# Side-chain substitutions in a minibinder against a Prosthecochloris hydrolase

The surface that the binder covered on L-2-amino-thiazoline-4-carboxylic acid hydrolase from Prosthecochloris was largely helical, with aliphatic and aromatic side chains bordered by lysines and arginines. All structures and outcomes described here were computed, and none was measured.

Target sequence: MKDIINTEYYLSIRSKMIREFSAMYKGARKELSLHFNEGKIDYLQQESQSDYEKLFEELPYIGGRKNADTINLIMGAIALSIIRPLEREKLTDRQIGKVIYEAFNGYFEARPNIINRIVGYIATSKFYAGKMKKQIELSSRRKYEDDFVSEYVESEGRDFDFGYNYVECAIHKLFKTYKVERFLKYVCLGDYVMFRSFGIGFTRTQTIANGASFCDFRFRRRGETYSGWPPDDLPEWSET

Starting minibinder, 79 residues: MKYLTDEEIDEYLDPENEDDFTPEERELMEEIRRKVRKMFREEVPEVAEELGMTLEEAREELLELGREYREVFRDFGIV

The binder's second helix lay along target I114, I118, Y121, I122 and F127. Its third helix covered target P112, I115 and V119 and reached a hydrophobic cluster around target F108. Each round made substitutions in the incumbent, the best design up to that point. Substitutions and unqualified residues belong to the binder.

## Round 1: L13V+F40H+E43D+F73I

With L13V+F40H+E43D+F73I, the target was predicted to be held far more weakly. F40 had rested on target I118, and F73 on target I115, I118 and V119. The variant could not be placed reliably, so its contacts were unknown, although losing these phenylalanines plausibly undermined hydrophobic packing.

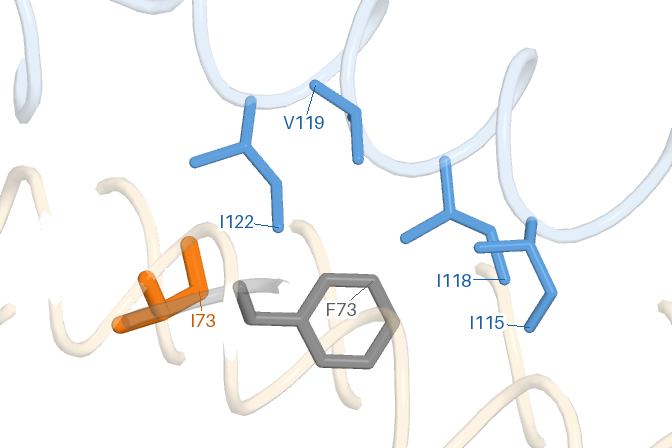
F73I laid onto the earlier pose, with the old side chain gray, the new one orange and target I115, I118, V119 and I122 blue. Throughout, dashed lines are the polar contacts of just the one model drawn; only those that persist from model to model count as bonds in the text.

## Round 2: L28V+F40Q

L28V+F40Q yielded a binder expected to grip far less firmly than the incumbent, again with no dependable pose. L28 had lain against target K126 and F127. Valine has less reach, and glutamine is a polar partner for target I118, so either change could have been responsible.

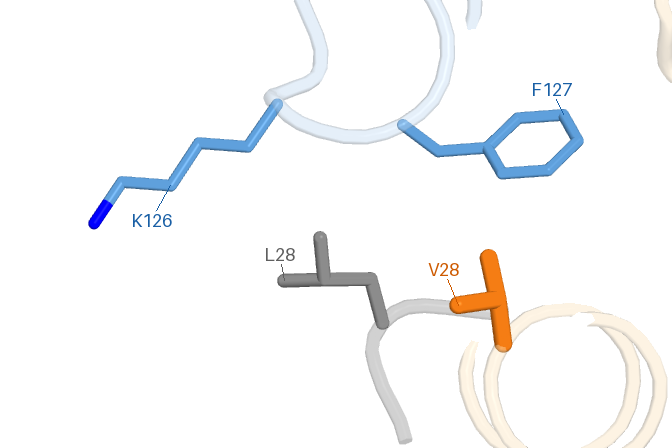
L28V beside target K126 and F127.

## Round 3: M29Y+E43A

The binder was changed by M29Y+E43A, with no net effect on predicted binding, and the incumbent stayed. Tyrosine preserved the contact with target F127, and alanine still met target I114, suggesting that position 43 did not need its carboxylate.

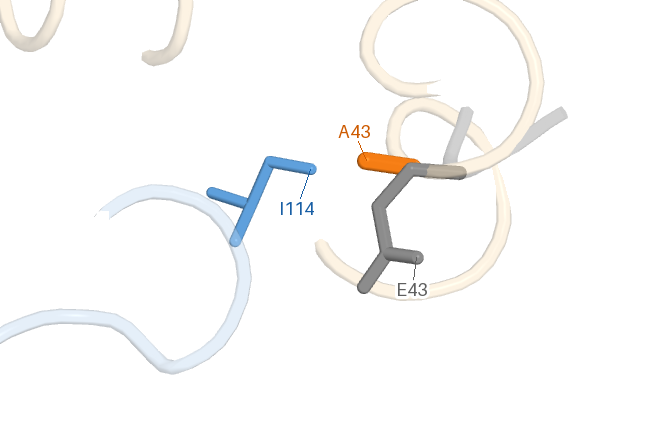
E43A beside target I114.

## Round 4: E25V+E31D

When E25V+E31D was evaluated, the result was a far looser binder in the model. Position 25 exchanged a salt bridge with target K134 for packing against target F127, while position 31 still only grazed target Y121. Valine and aspartate both favor helices less than glutamate does, so the second helix may have suffered.

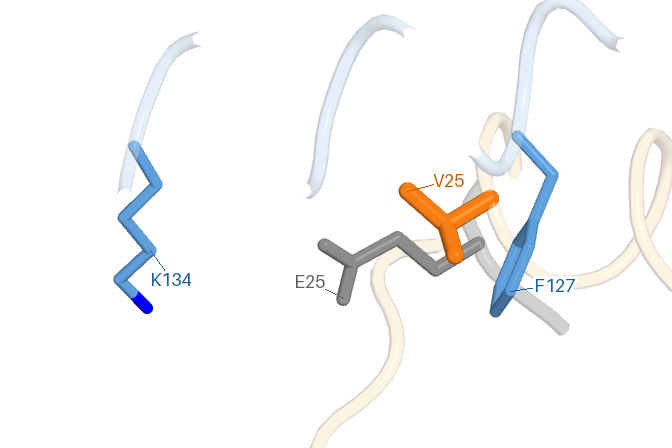
E25V with target F127 and K134.

## Round 5: E16R+F21M+K35V+F76N

E16R+F21M+K35V+F76N greatly impaired predicted binding. F76 had nestled among target I71, F108, V119, M194 and F198, of which the small, polar asparagine retained only V119. R16 replaced a salt bridge to target R65 with a like-charge encounter, M21 left target F127, and V35 moved from target Y121 to F127. The pose shifted, and no single cause could be isolated.

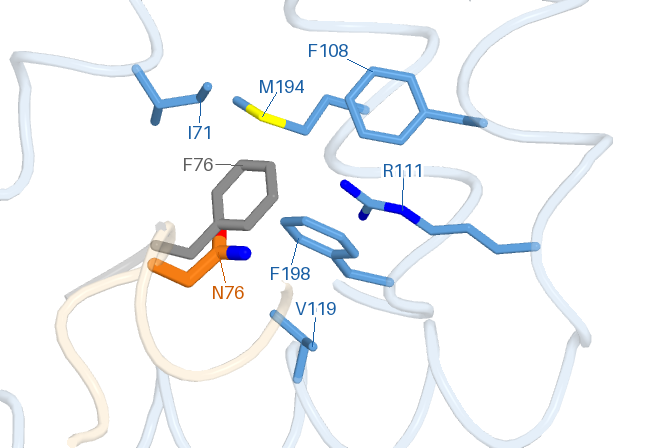
F76N with target I71, F108, R111, V119, M194 and F198.

## Round 6: E25D+F73L

The computed effect of E25D+F73L on binding was a large reduction. Leucine only skimmed target I118 and V119, where phenylalanine had packed, and lost target I115. In a shifted pose, D25 paired with target K66 instead of K134, and F21 and L28 left target F127. The shorter side chains may have failed to keep the helices in register with the target.

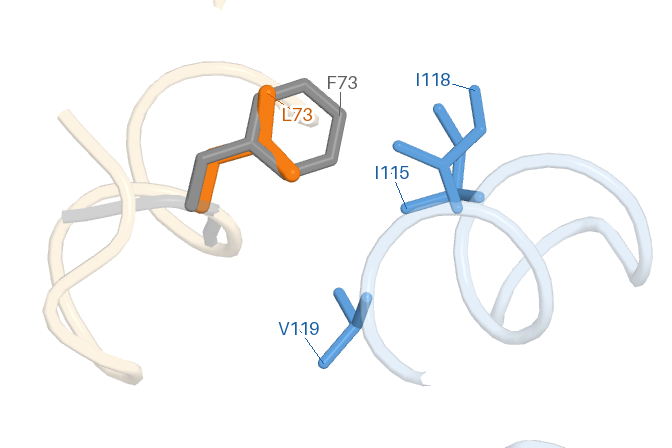
F73L with target I115, I118 and V119.

## Round 7: F21W+L51E

With F21W+L51E, the target was predicted to be held more tightly, and the variant became the incumbent. Loop position 21 stayed on target F127, which E25 now also touched, although F73 lost target V119. Position 51 had no lasting target contact in either form, so the broader tryptophan ring was the likelier, though unproven, contributor.

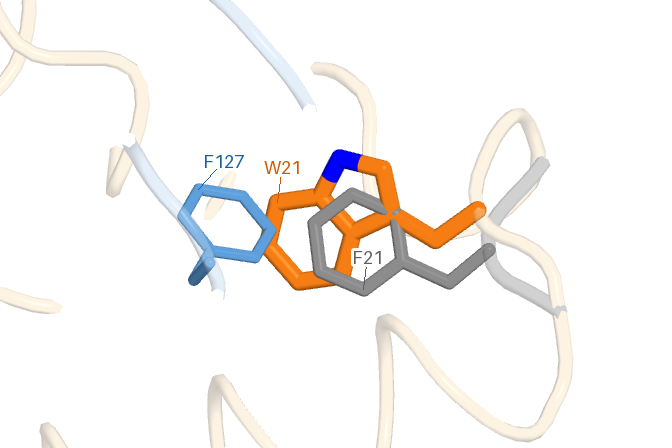
F21W beside target F127.

## Round 8: Y12F+N17D+M29F+L62I

Y12F+N17D+M29F+L62I yielded a binder modelled to grip more firmly, and all were carried forward. F29 replaced a flexible methionine against target F127, perhaps providing better aromatic packing, while the other new residues made little or no contact. Elsewhere, V72 gained target I115 and F73 regained target V119, whereas Y69 lost target R111. The credit belonged to the set.

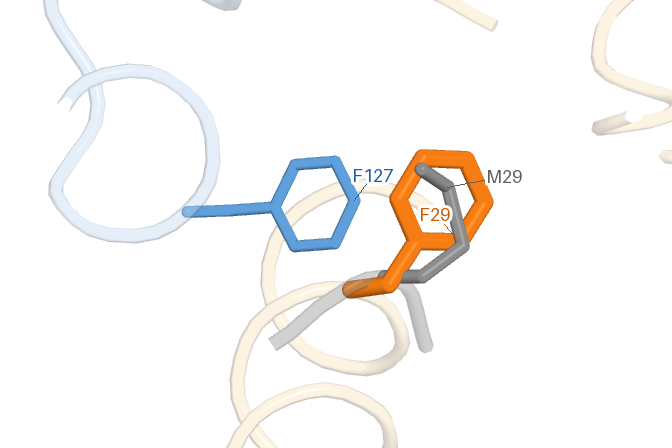
M29F beside target F127.

## Round 9: V72A+R74H

V72A+R74H brought no net change in predicted binding and was not retained. Alanine weakened the packing against target R111 and I115. Histidine turned a like-charge approach to target R65 into a hydrogen bond, and E71 gained salt bridges to target K16 and R19. These gains and losses may have cancelled.

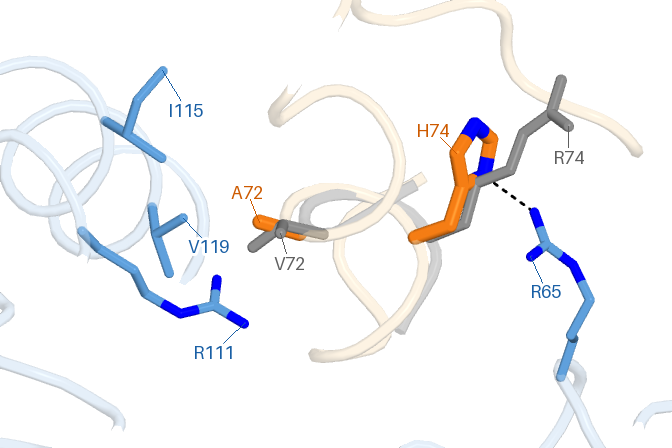
V72A and R74H with target R65, R111, I115 and V119.

## Round 10: F29Y+E43D

On evaluation, F29Y+E43D gave a looser predicted binder than the incumbent. Y29 still met target F127, and D43 kept both the contact with target I114 and the salt bridge that E43 then made with target R117. The contacts did not explain the decline.

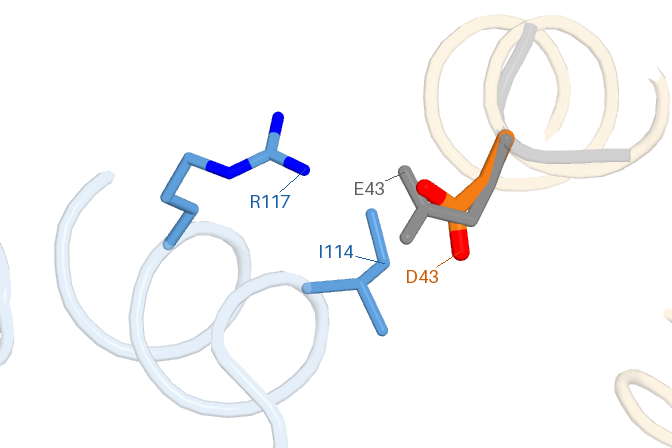
E43D with target I114 and R117.

## Round 11: M39Y+Y69F

M39Y+Y69F sharply impaired modelled binding. Position 39 kept target I118 but traded target R117 for Y121, while position 69 kept target I115 but traded target P112 for I118. F76 lost its backbone hydrogen bond to target Y128. Added bulk at 39 or the missing hydroxyl at 69 may have disturbed the seating of the helices.

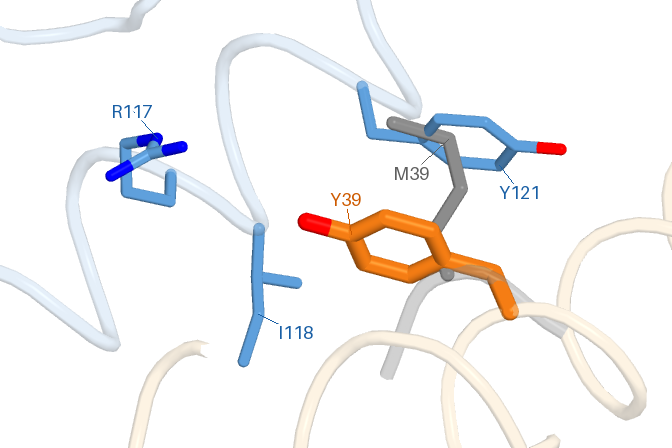
M39Y with target R117, I118 and Y121, the old binder laid onto the new pose.

## Round 12: E46R+L65V

The predicted effect of E46R+L65V on binding was an improvement, and both were adopted. V65 covered target P112 and I115 as leucine had, and position 46 remained without steady contact. Y69 regained target R111 and E71 formed salt bridges with target K16 and R19, although I32 lost target S125 and F76 its hydrogen bond to target Y128. The benefit therefore appeared indirect.

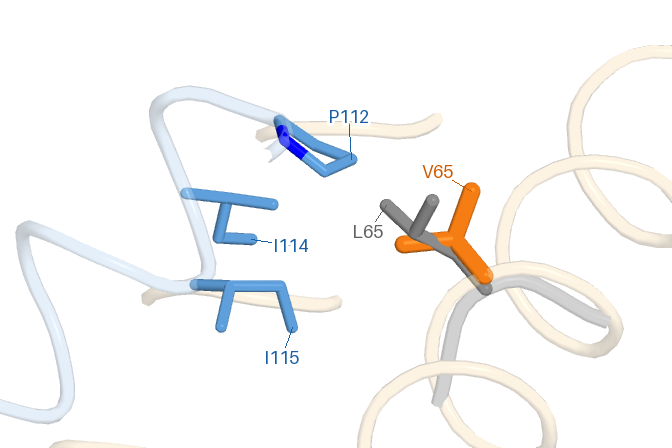
L65V with target P112, I114 and I115.

## Round 13: E31K+I32M+E43Y+I78L

With E31K+I32M+E43Y+I78L, the target was expected to be held more weakly. K31 remained marginal, M32 added target S125, Y43 kept target I114, and L78 kept target V119, I122, A123 and Y128. However, V72 and F73 both lost target I115, so new packing along the second helix may have come at the expense of the third.

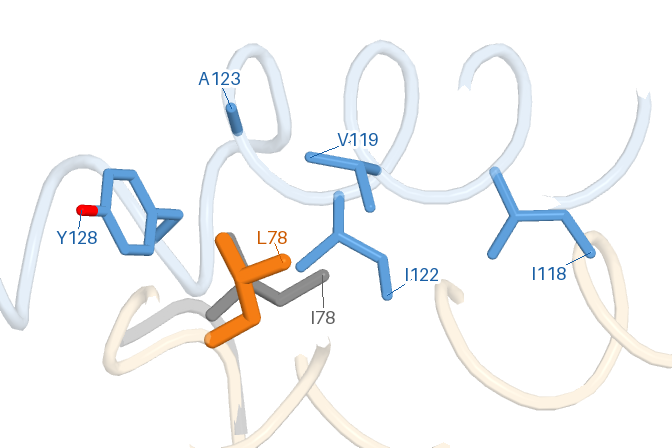
I78L with target I118, V119, I122, A123 and Y128.

## Round 14: E16R+V36A+F73V+I78L

E16R+V36A+F73V+I78L yielded a binder predicted to grip far less firmly. A36 still met target I118, but V73 lost target I115 and I118 and scarcely reached V119, while L78 retained only target V119. R16 again placed a positive charge beside target R65. Thinner hydrophobic packing and repulsion probably acted together.

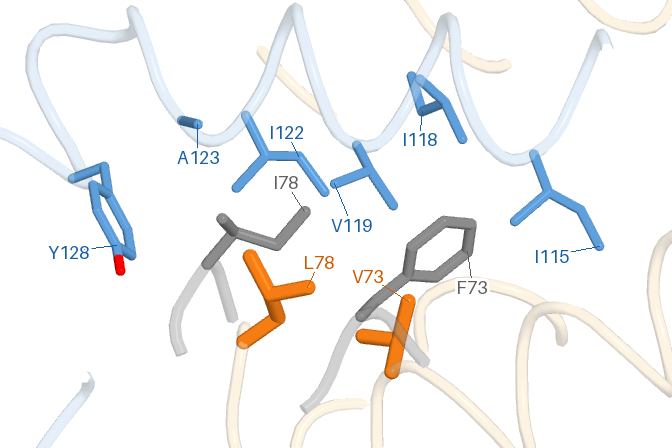
I78L and F73V with target I115, I118, V119, I122, A123 and Y128.

## Round 15: F29I+K35W+V65W+D75H

The binder was changed by F29I+K35W+V65W+D75H, and a severe impairment of predicted binding followed. D75 had formed a salt bridge with target K16 and touched target I71, whereas histidine merely brushed target R65. The other positions kept their partners and W35 added target I118, but the pose moved, possibly to accommodate the bulky tryptophans.

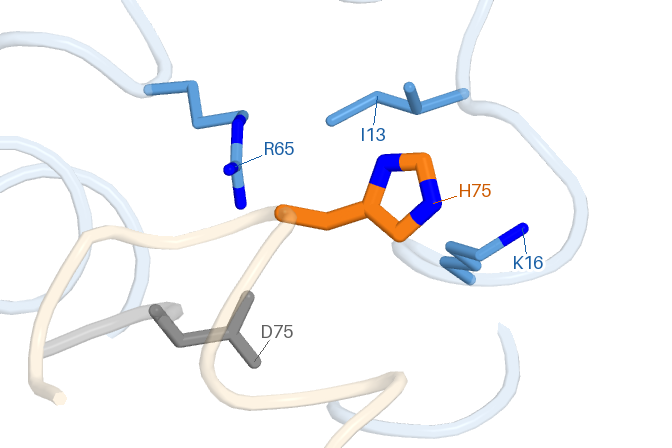
D75H with target I13, K16 and R65, the old binder laid onto the new pose.

## Round 16: M39Q+F73L

Judged against the incumbent, M39Q+F73L reduced computed binding. Glutamine gave up methionine's packing against target R117 and I118 for glancing contacts, and L73 again fell short of the surface formed by target I115, I118 and V119. Both substitutions seemed to leave target I118 less well covered.

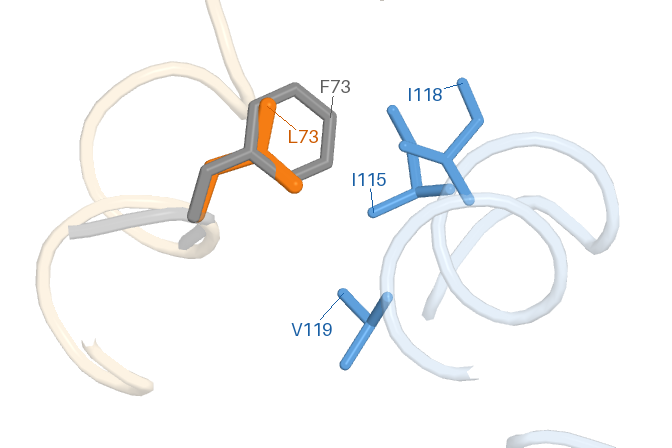
F73L beside target I115, I118 and V119.

## Round 17: E25F+R74A

E25F+R74A left predicted binding about where it was, and the incumbent stood. F25 lay against target F127 and K131 without the salt bridge to target K134, while alanine removed the positive charge near target R65. The bridge thus appeared replaceable, perhaps offset by aromatic packing or reduced repulsion.

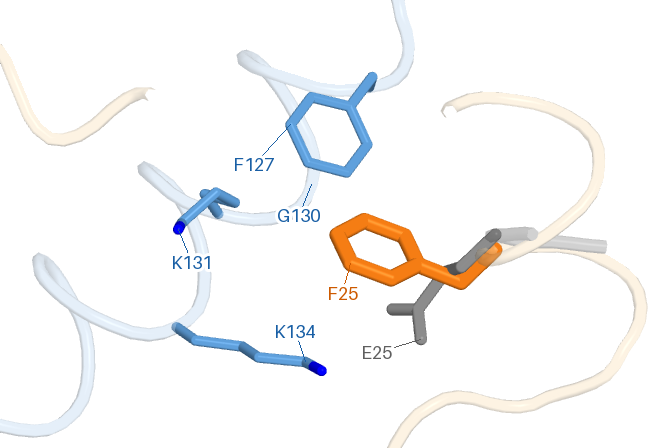
E25F with target F127, G130, K131 and K134.

## Round 18: K35Q+Y69D

When K35Q+Y69D was evaluated, the predicted binder was far looser. Q35 stayed on target Y121, but D69 exchanged packing across target R111, P112 and I115 for a salt bridge with target R111. F40 also lost target I118. A charge pair was apparently a poor replacement for the ring.

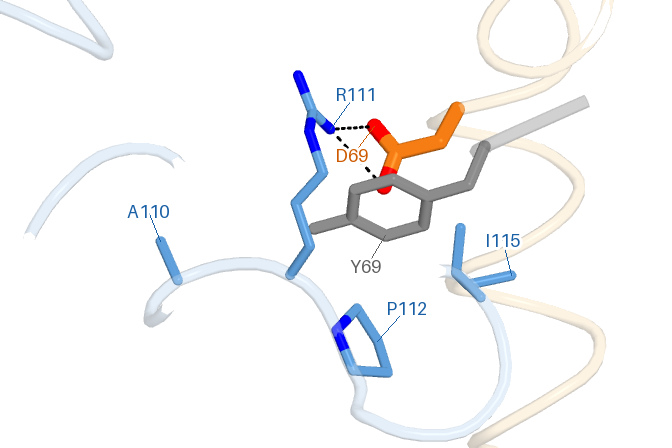
Y69D with target A110, R111, P112 and I115.

## Y12F+N17D+F21W+M29F+E46R+L51E+L62I+L65V

The best design was the incumbent from round 12, which also carried the substitutions of rounds 7 and 8. It was predicted to bind far better than the starting design, with a confidently modelled interface.

Final sequence: MKYLTDEEIDEFLDPEDEDDWTPEERELFEEIRRKVRKMFREEVPRVAEEEGMTLEEAREEILEVGREYREVFRDFGIV

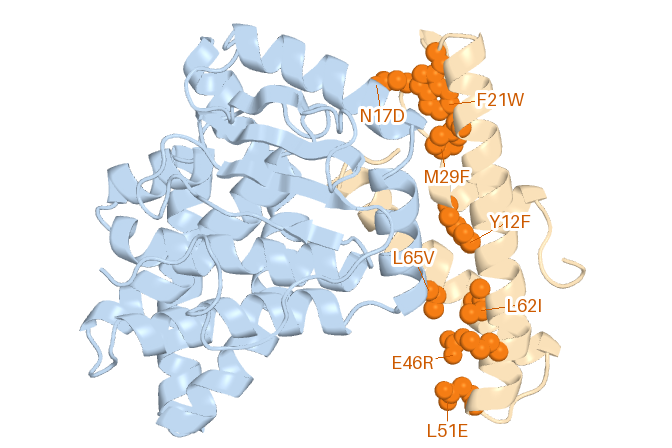
The final complex, with the target pale blue, the binder pale orange and side chains that differ from the start as orange spheres.

The predictions favored broad hydrophobic coverage of the target from P112 to F127. W21, L28, F29 and I32 surrounded target F127, with aromatic rings at 21 and 29, while nonpolar V36, M39 and F40 covered target I118. On the third helix, compact V65 accompanied large rings at Y69, F73 and F76, and I78 extended the packing to target Y128. At the rim, acidic E16, E71 and D75 complemented target R65, K16 and R19. Positions 25, 43, 72 and 74 tolerated some replacements.

The predictions disfavored variants with aliphatic residues at 73, polar replacements at 39, 40 or 76, aspartate at 69, arginine at 16, or tryptophans at 35 and 65 together with loss of the acid at 75. Because substitutions always came in groups, these preferences remained inferences. The most consistent was to keep phenylalanine at 73, since every variant lacking it was predicted to bind more weakly.